The target was a toxin of the BrnT family from Moraxella, represented by a sequence that may be one domain of the protein.

Target sequence: MNQTHIINDITFEWDSNKALLISKTHGVTFQECATILFNPTTITKQDYRDYGERRFISTGCSDKARILTVVWTERYDKIRLITGFLASKDQIKEFYYG

The starting design was an 83-residue minibinder: MEKQTYTYRLNGNIRVRLTVEPKPSSSAERIRVLLFANSVINRSGLLPEAKRKGKASKEVSRRLLFGNGETVEVKLKIELEKI

The predicted pose of the binder on its target:
């Protein structure tokens, strides 16, 4: 089942089962994940692997002051959040030292 | 050409106002504008200036993927205000 969340006219969506999974396994919510996209210091890369859609990987500081990595894709009307978790040591290093 | 203004807050009591032309018509277009704006804010010294002086602004343009995959020149005015 898809859930939606709107910030500044950007509609985010995600699977509700995945939201439960990442909450239990990673201690993060998709609501918090979305907030990193509004942080100017967030680093975003396109994942060029062939998933049948373009995927992006963003690492940045959330509204709870945690460094997260968020995987997302564009759907015309919505931004789909695929997964999210606390950033790895290598991702934190890239975030701070680029 | 239509313009759209978006307002949001950053940490540290900074309000951001983005004025974008042409107006984005989808979330995909809006996120691309947001990422462009974030890049400019991050690299241009706007945030330190706004914190120090109470406000800062910049106008930039870039060709972005808009519409059905067409590349369009997007004009962006970024205004930061300490609150």
């Amino acid at each position: 089942m898809n859930q939606t969340h709107i910030i500044n006219d950007i509609t985010f969506e995600w699977d509700s089962n995945k939201a439960l999974l990442i909450s239990k396994t990673h201690g993060v919510t998709f609501q918090e994940c979305a907030t990193i996209l509004f942080n100017p210091t967030t680093i975003t890369k396109q994942d060029y692997r062939d998933y049948g859609e373009r995927r992006f990987i963003s690492t940045g500081c959330s509204d709870k002051a945690r460094i997260l990595t968020v995987v997302w894709t564009e759907r015309y009307d919505k931004i789909r959040l695929i997964t999210g978790f606390l950033a790895s040591k290598d991702q934190i290093k890239e975030f701070y030292y680029g | 050409m239509e313009k759209q203004t978006y307002t949001y807050r950053l940490n540290g009591n900074i309000r951001v106002r983005l004025t974008v032309e042409p107006k984005p018509s989808s979330s995909a277009e809006r996120i691309r504008v947001l990422l462009f704006a974030n890049s400019v804010i991050n690299r241009s010294g706007l945030l330190p200036e706004a914190k120090r002086k109470g406000k800062a602004s910049k106008e930039v343009s870039r060709r972005l993927l808009f519409g059905n995959g067409e590349t369009v020149e997007v004009k962006l005015k970024i205004e930061l205000e300490k609150i």

The site on the target combined helical residues L37 and F38, strand residues including I10, T11, W72, E74 and I79, and loop residues including D9, P40, Y76 and D77. The binder faced it with its first helix and first strand. All structures and changes in binding came from computation, not measurement. Each trial made one or more swaps in the binder and was compared with the baseline, the best design up to that point.

In the first trial, L35A/N38G appeared highly detrimental to predicted binding. On the binder's helix, L35 had rested on target W72, while N38 had lain against target P40 and hydrogen-bonded to the backbone of target L37. The variant could not be placed on the target with confidence. Both swaps removed side-chain bulk, and glycine also tends to weaken helices, but their effects could not be separated.

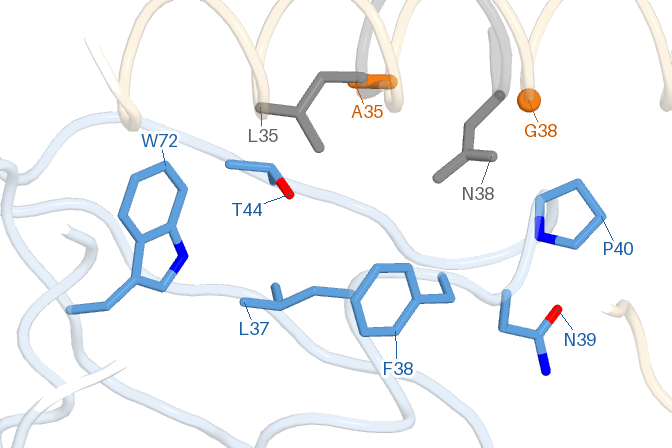
L35A/N38G beside target L37, P40 and W72, with old side chains in gray, new ones in orange and target residues in blue. In every panel, a dashed line is a polar contact in that particular model; the text goes by what most predictions agree on, which may be fewer bonds.

What R30G did to predicted binding was essentially nothing, and the baseline stayed. The helical arginine had contacted target D9 and I10 and hydrogen-bonded to the D9 backbone, whereas glycine only grazed I10. Binder Q4 gained a hydrogen bond to D9, which may have offset the loss.

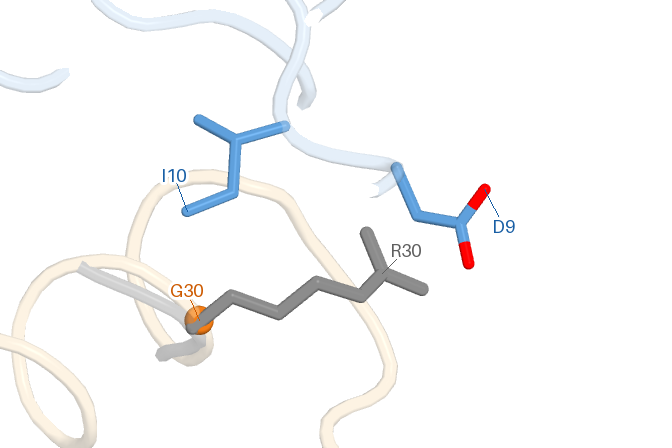
R30G beside target D9 and I10.

I31M/N38L yielded a binder expected to grip the target far less firmly. Binder I31 had sat among the hydrophobic target residues L37, W72 and I79, and leucine at binder position 38 could not reproduce asparagine's side-chain hydrogen bonding. With no reliable model of the complex, the loss could not be traced to either swap.

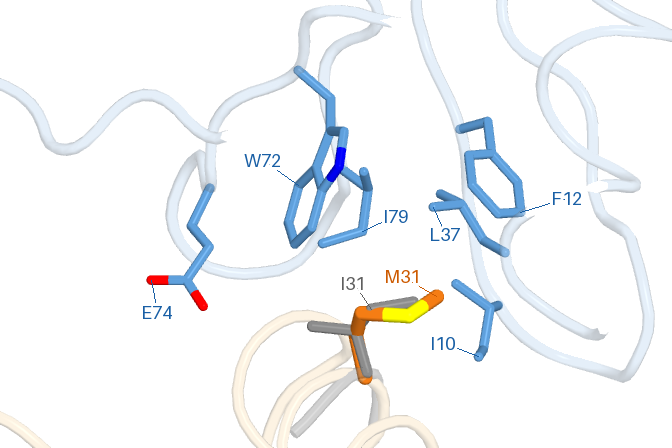
I31M among target I10, F12, L37, W72 and I79.

R32I/N38D appeared severely detrimental to modelled binding. Binder R32, on the helix, had formed a salt bridge with target E74, although it also lay near the like charge of target R54. Isoleucine removed that charge, and aspartate put an acid where asparagine had bonded to the target's L37 backbone. Either change might explain why no convincing pose emerged.

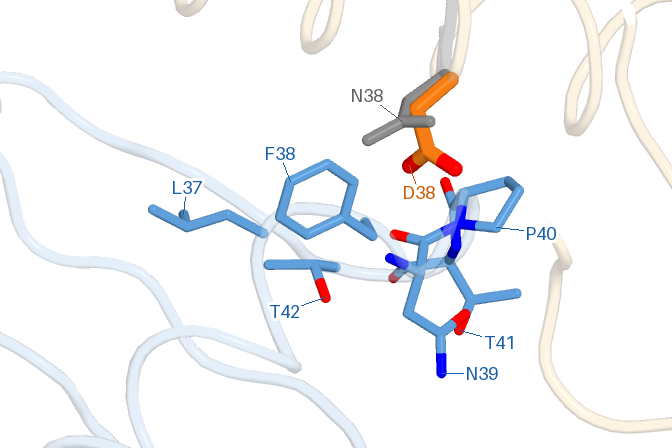
N38D near target L37, F38 and P40, with the variant laid onto the earlier design's pose.

The predicted effect of Y6H was to improve binding, and it became the baseline. Tyrosine, on the binder's first strand, had simply leaned on target D9. Histidine kept that contact, reached target N8 and hydrogen-bonded to its backbone, while binder Q4 gained a hydrogen bond to D9. The smaller side chain may have fitted more closely against this target loop.

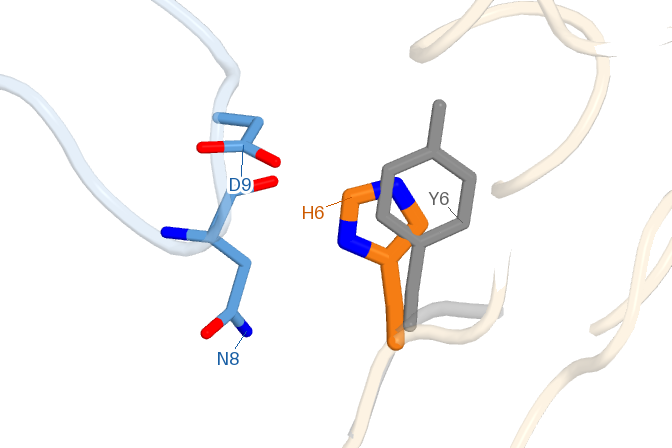
Y6H beside target N8 and D9.

L65E produced a binder predicted to hold the target about as firmly as the baseline, and it was not retained. Leucine, on the binder's third strand, had made no consistent contact, and glutamate formed a salt bridge with target R54. Exposed charge pairs often gain little over their interactions with water, which may have been the case here.

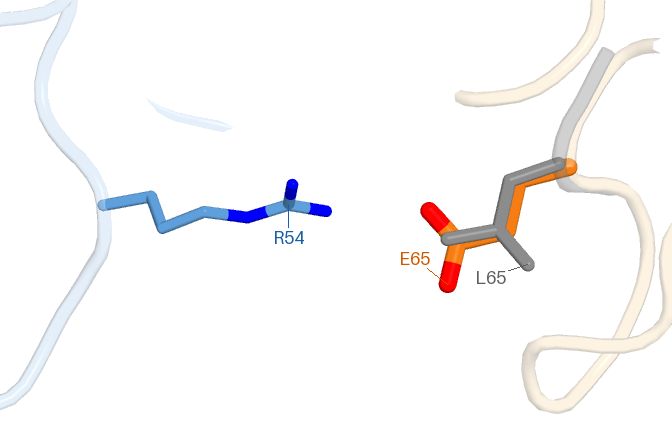
L65E beside target R54.

R30K/N38L appeared detrimental to computed binding. Binder K30 kept the hydrogen bond to the backbone of target D9 and added a salt bridge to its side chain. Binder L38 lay against target F38, N39 and P40 but lacked the bond to the L37 backbone. Binder S27 and L34 also lost contact with target I10 and L37, respectively, suggesting that the helix sat less snugly.

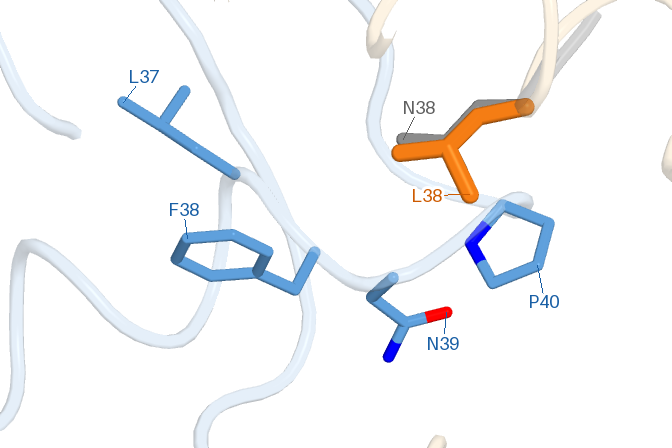
N38L beside target L37, F38, N39 and P40.

What Y8I/I31T did to predicted binding was reduce it sharply, leaving no trustworthy pose. Y8, on the binder's first strand, had met target F38, and binder I31 had contacted target L37, W72, E74 and I79. Losing an aromatic ring and putting a small polar residue into a mostly hydrophobic patch could each have been costly.

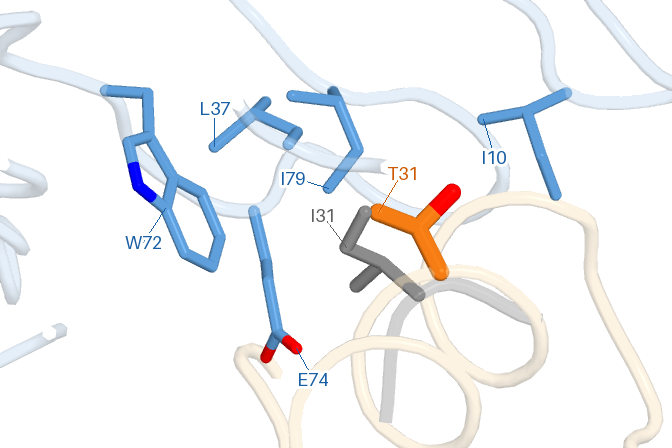
I31T among target I10, L37, W72, E74 and I79.

A28P/I31M gave a binder expected to grip more firmly, and both swaps entered the baseline. Binder A28 had rested on target E74, and proline extended this contact to D77 and K78, near the start of the binder's helix, where its ring is readily accommodated. Binder M31 kept target L37, W72 and I79, gave up E74 and reached I10 and F12. Its longer, flexible chain plausibly filled the hydrophobic patch better, although neither swap was tested alone. Methionine here was evidently compatible with a good model, despite the earlier result with I31M/N38L.

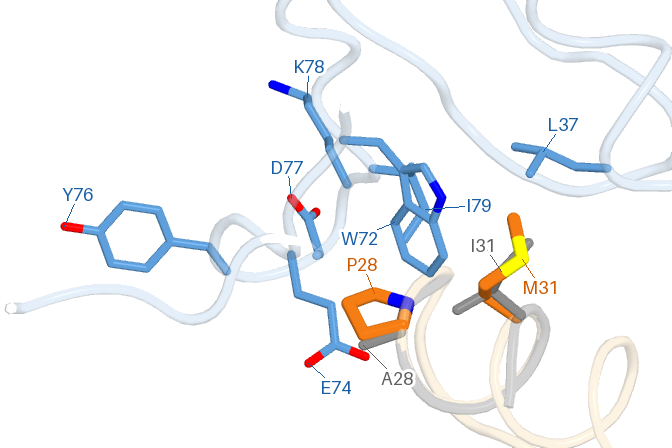
A28P/I31M beside target L37, W72, E74, D77, K78 and I79.

L35F appeared detrimental to predicted binding. Phenylalanine kept leucine's contact with target W72 and added T44, but binder S27 lost its packing against target T11, and binder N38 its bond to the target's L37 backbone. The larger ring may have nudged the helix out of position.

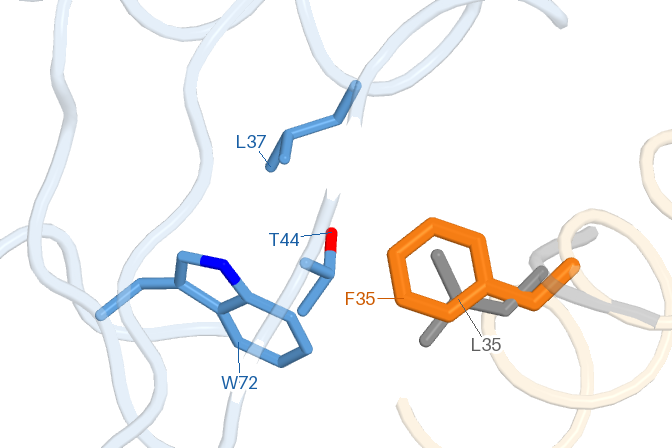
L35F beside target L37, T44 and W72.

The computed effect of Y8N/L10F was to weaken binding. The new asparagine on the binder's strand hydrogen-bonded to target N39 and touched P40, abandoning tyrosine's contacts with target N8 and F38. Binder F10 left target P40 for the stretch from C61 to A65. Binder H6 moved from target D9 to F38, and binder E2 came near the like charge of D9. The strand seemed to have shifted to a less favorable position.

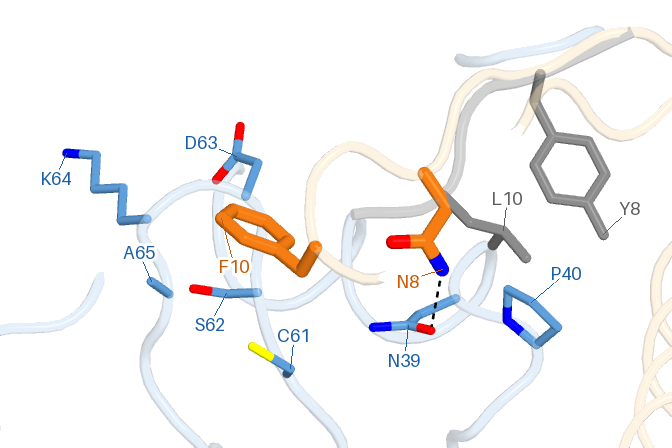
Y8N/L10F near target N39, P40 and C61 to A65, with the old binder laid onto the new pose.

H6K/P28N yielded a binder predicted to hold the target less firmly. Binder K6 formed a salt bridge with target D9 and a hydrogen bond to the N8 backbone. Binder N28 kept target E74 and bonded to the R75 backbone, but lost proline's packing on D77 and K78, while binder S27 stopped packing on target T11 and K78. The new polar bonds apparently did not repay the lost fit.

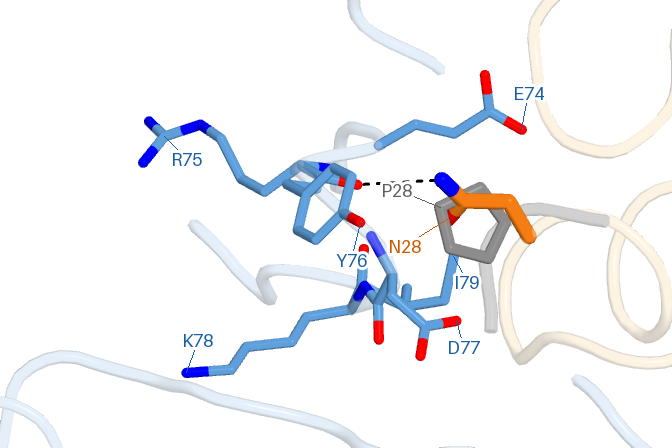
P28N beside target residues E74 to I79.

H6L/R30K appeared beneficial to modelled binding, and the pair was carried into the baseline. Leucine rested on target D9, as histidine had. Arginine in this baseline had only packed against target D9 and I10, whereas lysine also made a salt bridge with D9 and a hydrogen bond to its backbone. These bonds offered a plausible explanation, though L6 may have contributed. The gain came even though binder N38 lost its bond to the target's L37 backbone.

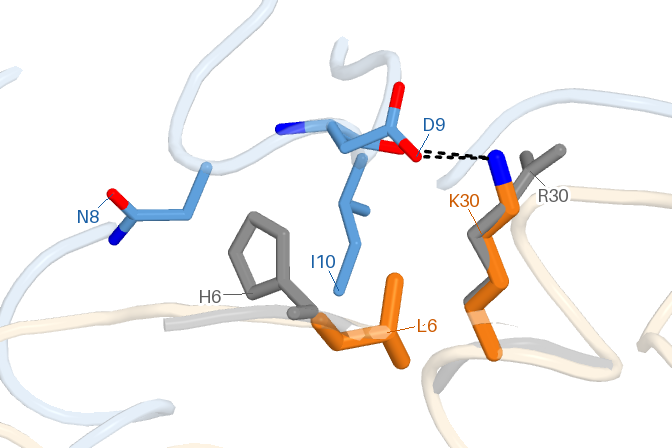
H6L/R30K beside target N8, D9 and I10.

What N38V did to predicted binding was reduce it. Valine touched target P40 just as asparagine had, but binder N42 lost its own contact with P40. The baseline already lacked the L37 hydrogen bond, so that bond could not explain the decline. Valine's branched shape, which suits helices poorly, may have disturbed the local packing.

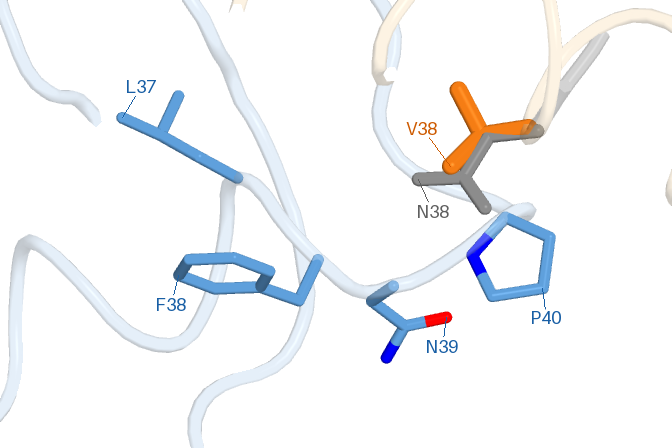
N38V beside target L37, F38, N39 and P40.

S27H/I41V gave a binder expected to grip much less firmly, and its position on the target was uncertain. Binder S27, at the start of the helix, had nestled among target I10, T11 and K78 and hydrogen-bonded to the T11 backbone. Binder I41 had rested on target P40. Histidine may have been too large for serine's space, although the shortening at position 41 could also have mattered.

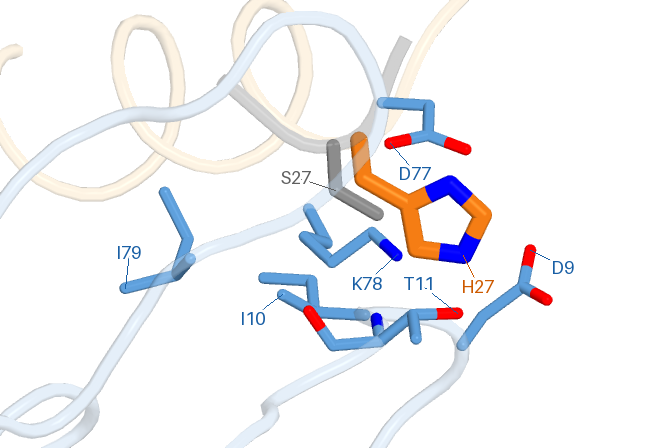
S27H near target I10, T11, D77 and K78.

E21T/N42K appeared inconsequential for computed binding and was not kept. Position 21, on the binder's second strand, made no lasting contact with either side chain. Lysine replaced asparagine's packing on target P40 with glancing contacts to P40, T41 and I43, while binder N38 regained its bond to the target's L37 backbone. These small changes may have cancelled out.

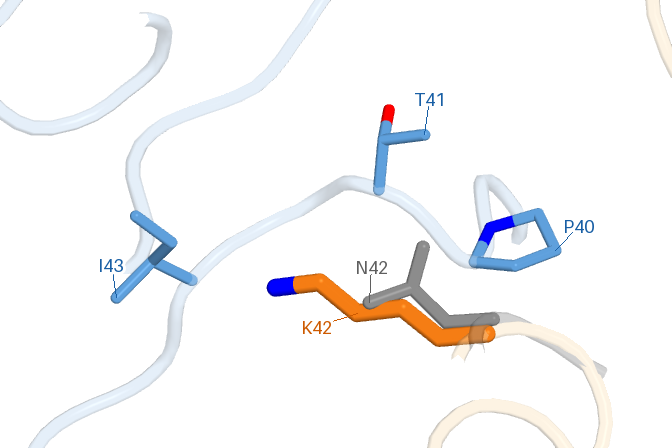
N42K beside target P40, T41 and I43.

The predicted effect of P28Y/K30H was a large loss of binding. Binder P28 had fitted against target E74 and Y76 to I79, and binder K30 had paired with target D9. No dependable pose remained. Tyrosine may have crowded the target loop, and histidine, shorter and mostly uncharged, would have been a poor substitute in the salt bridge.

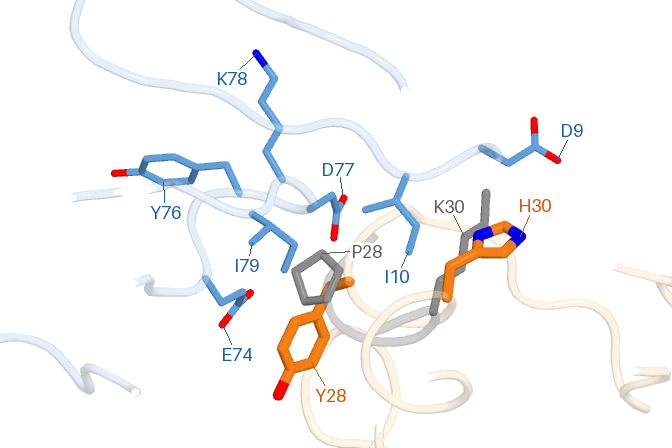
P28Y/K30H near target D9, I10, E74 and Y76 to I79.

S27N/N38D yielded a binder predicted to hold the target far more weakly, with no credible arrangement of the complex. Asparagine was polar like serine, but bulkier in the space beside target I10, T11 and K78. Aspartate placed a charge where binder N38 had met target P40. Either could have been responsible.

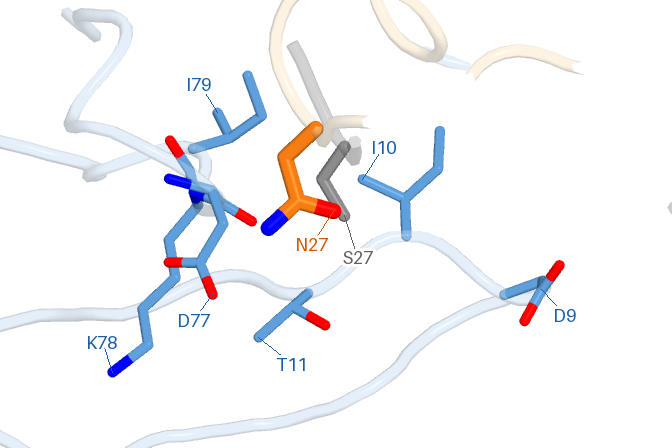
S27N near target I10, T11 and K78, with the variant laid onto the earlier design's pose.

S27W/N38F appeared strongly detrimental to predicted binding. Large aromatic rings replaced the small polar residues that had met target T11 and P40, and the binder could no longer be placed reliably. Crowding at one or both positions was a reasonable inference.

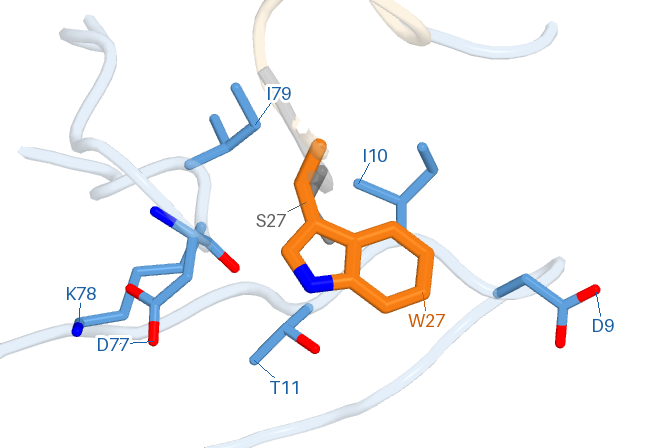
S27W near target I10, T11, D77 and K78.

The best design overall was the baseline established by H6L/R30K. It differed from the start by Y6L/A28P/R30K/I31M, was predicted to bind far better, and had a confidently modelled interface.

Final sequence: MEKQTLTYRLNGNIRVRLTVEPKPSSSPEKMRVLLFANSVINRSGLLPEAKRKGKASKEVSRRLLFGNGETVEVKLKIELEKI

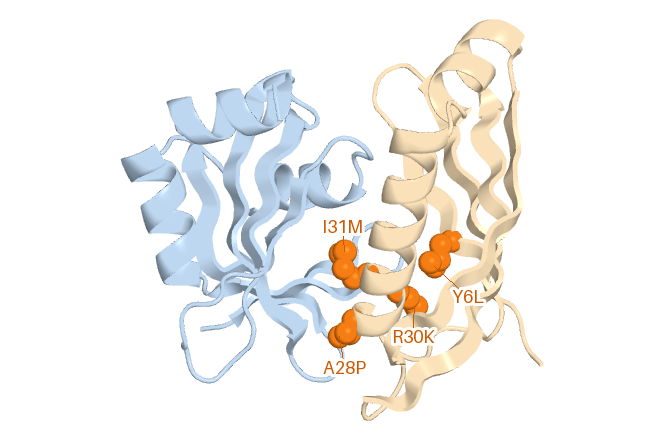
The whole final complex, with the target in pale blue, the binder in pale orange and side chains that differ from the start as orange spheres.

Taken together, the predictions favored a binder helix with a flexible hydrophobic residue, M31, in the patch formed by target I10, F12, L37, W72 and I79. They favored compact residues at the start of that helix, with S27 against target T11 and P28 against the region from E74 to I79. Near target D9, the best combination was binder L6 and K30, although the arginine originally at position 30 had been dispensable. Binder Y8 and L34 covered target F38, binder L35 met W72, and binder R32 paired with E74. Target P40 was surrounded by binder L10, I41, N42 and N38, and every variant that replaced N38 fared worse.

The predictions argued against phenylalanine at binder position 35 and valine at 38. Less directly, because those swaps came in pairs, they also disfavored larger residues at 27 and 28, a small polar residue at 31 and loss of the aromatic ring at 8. An added salt bridge or hydrogen bond was not enough in itself, and the favored designs were those that preserved the close fit of the helix against the target.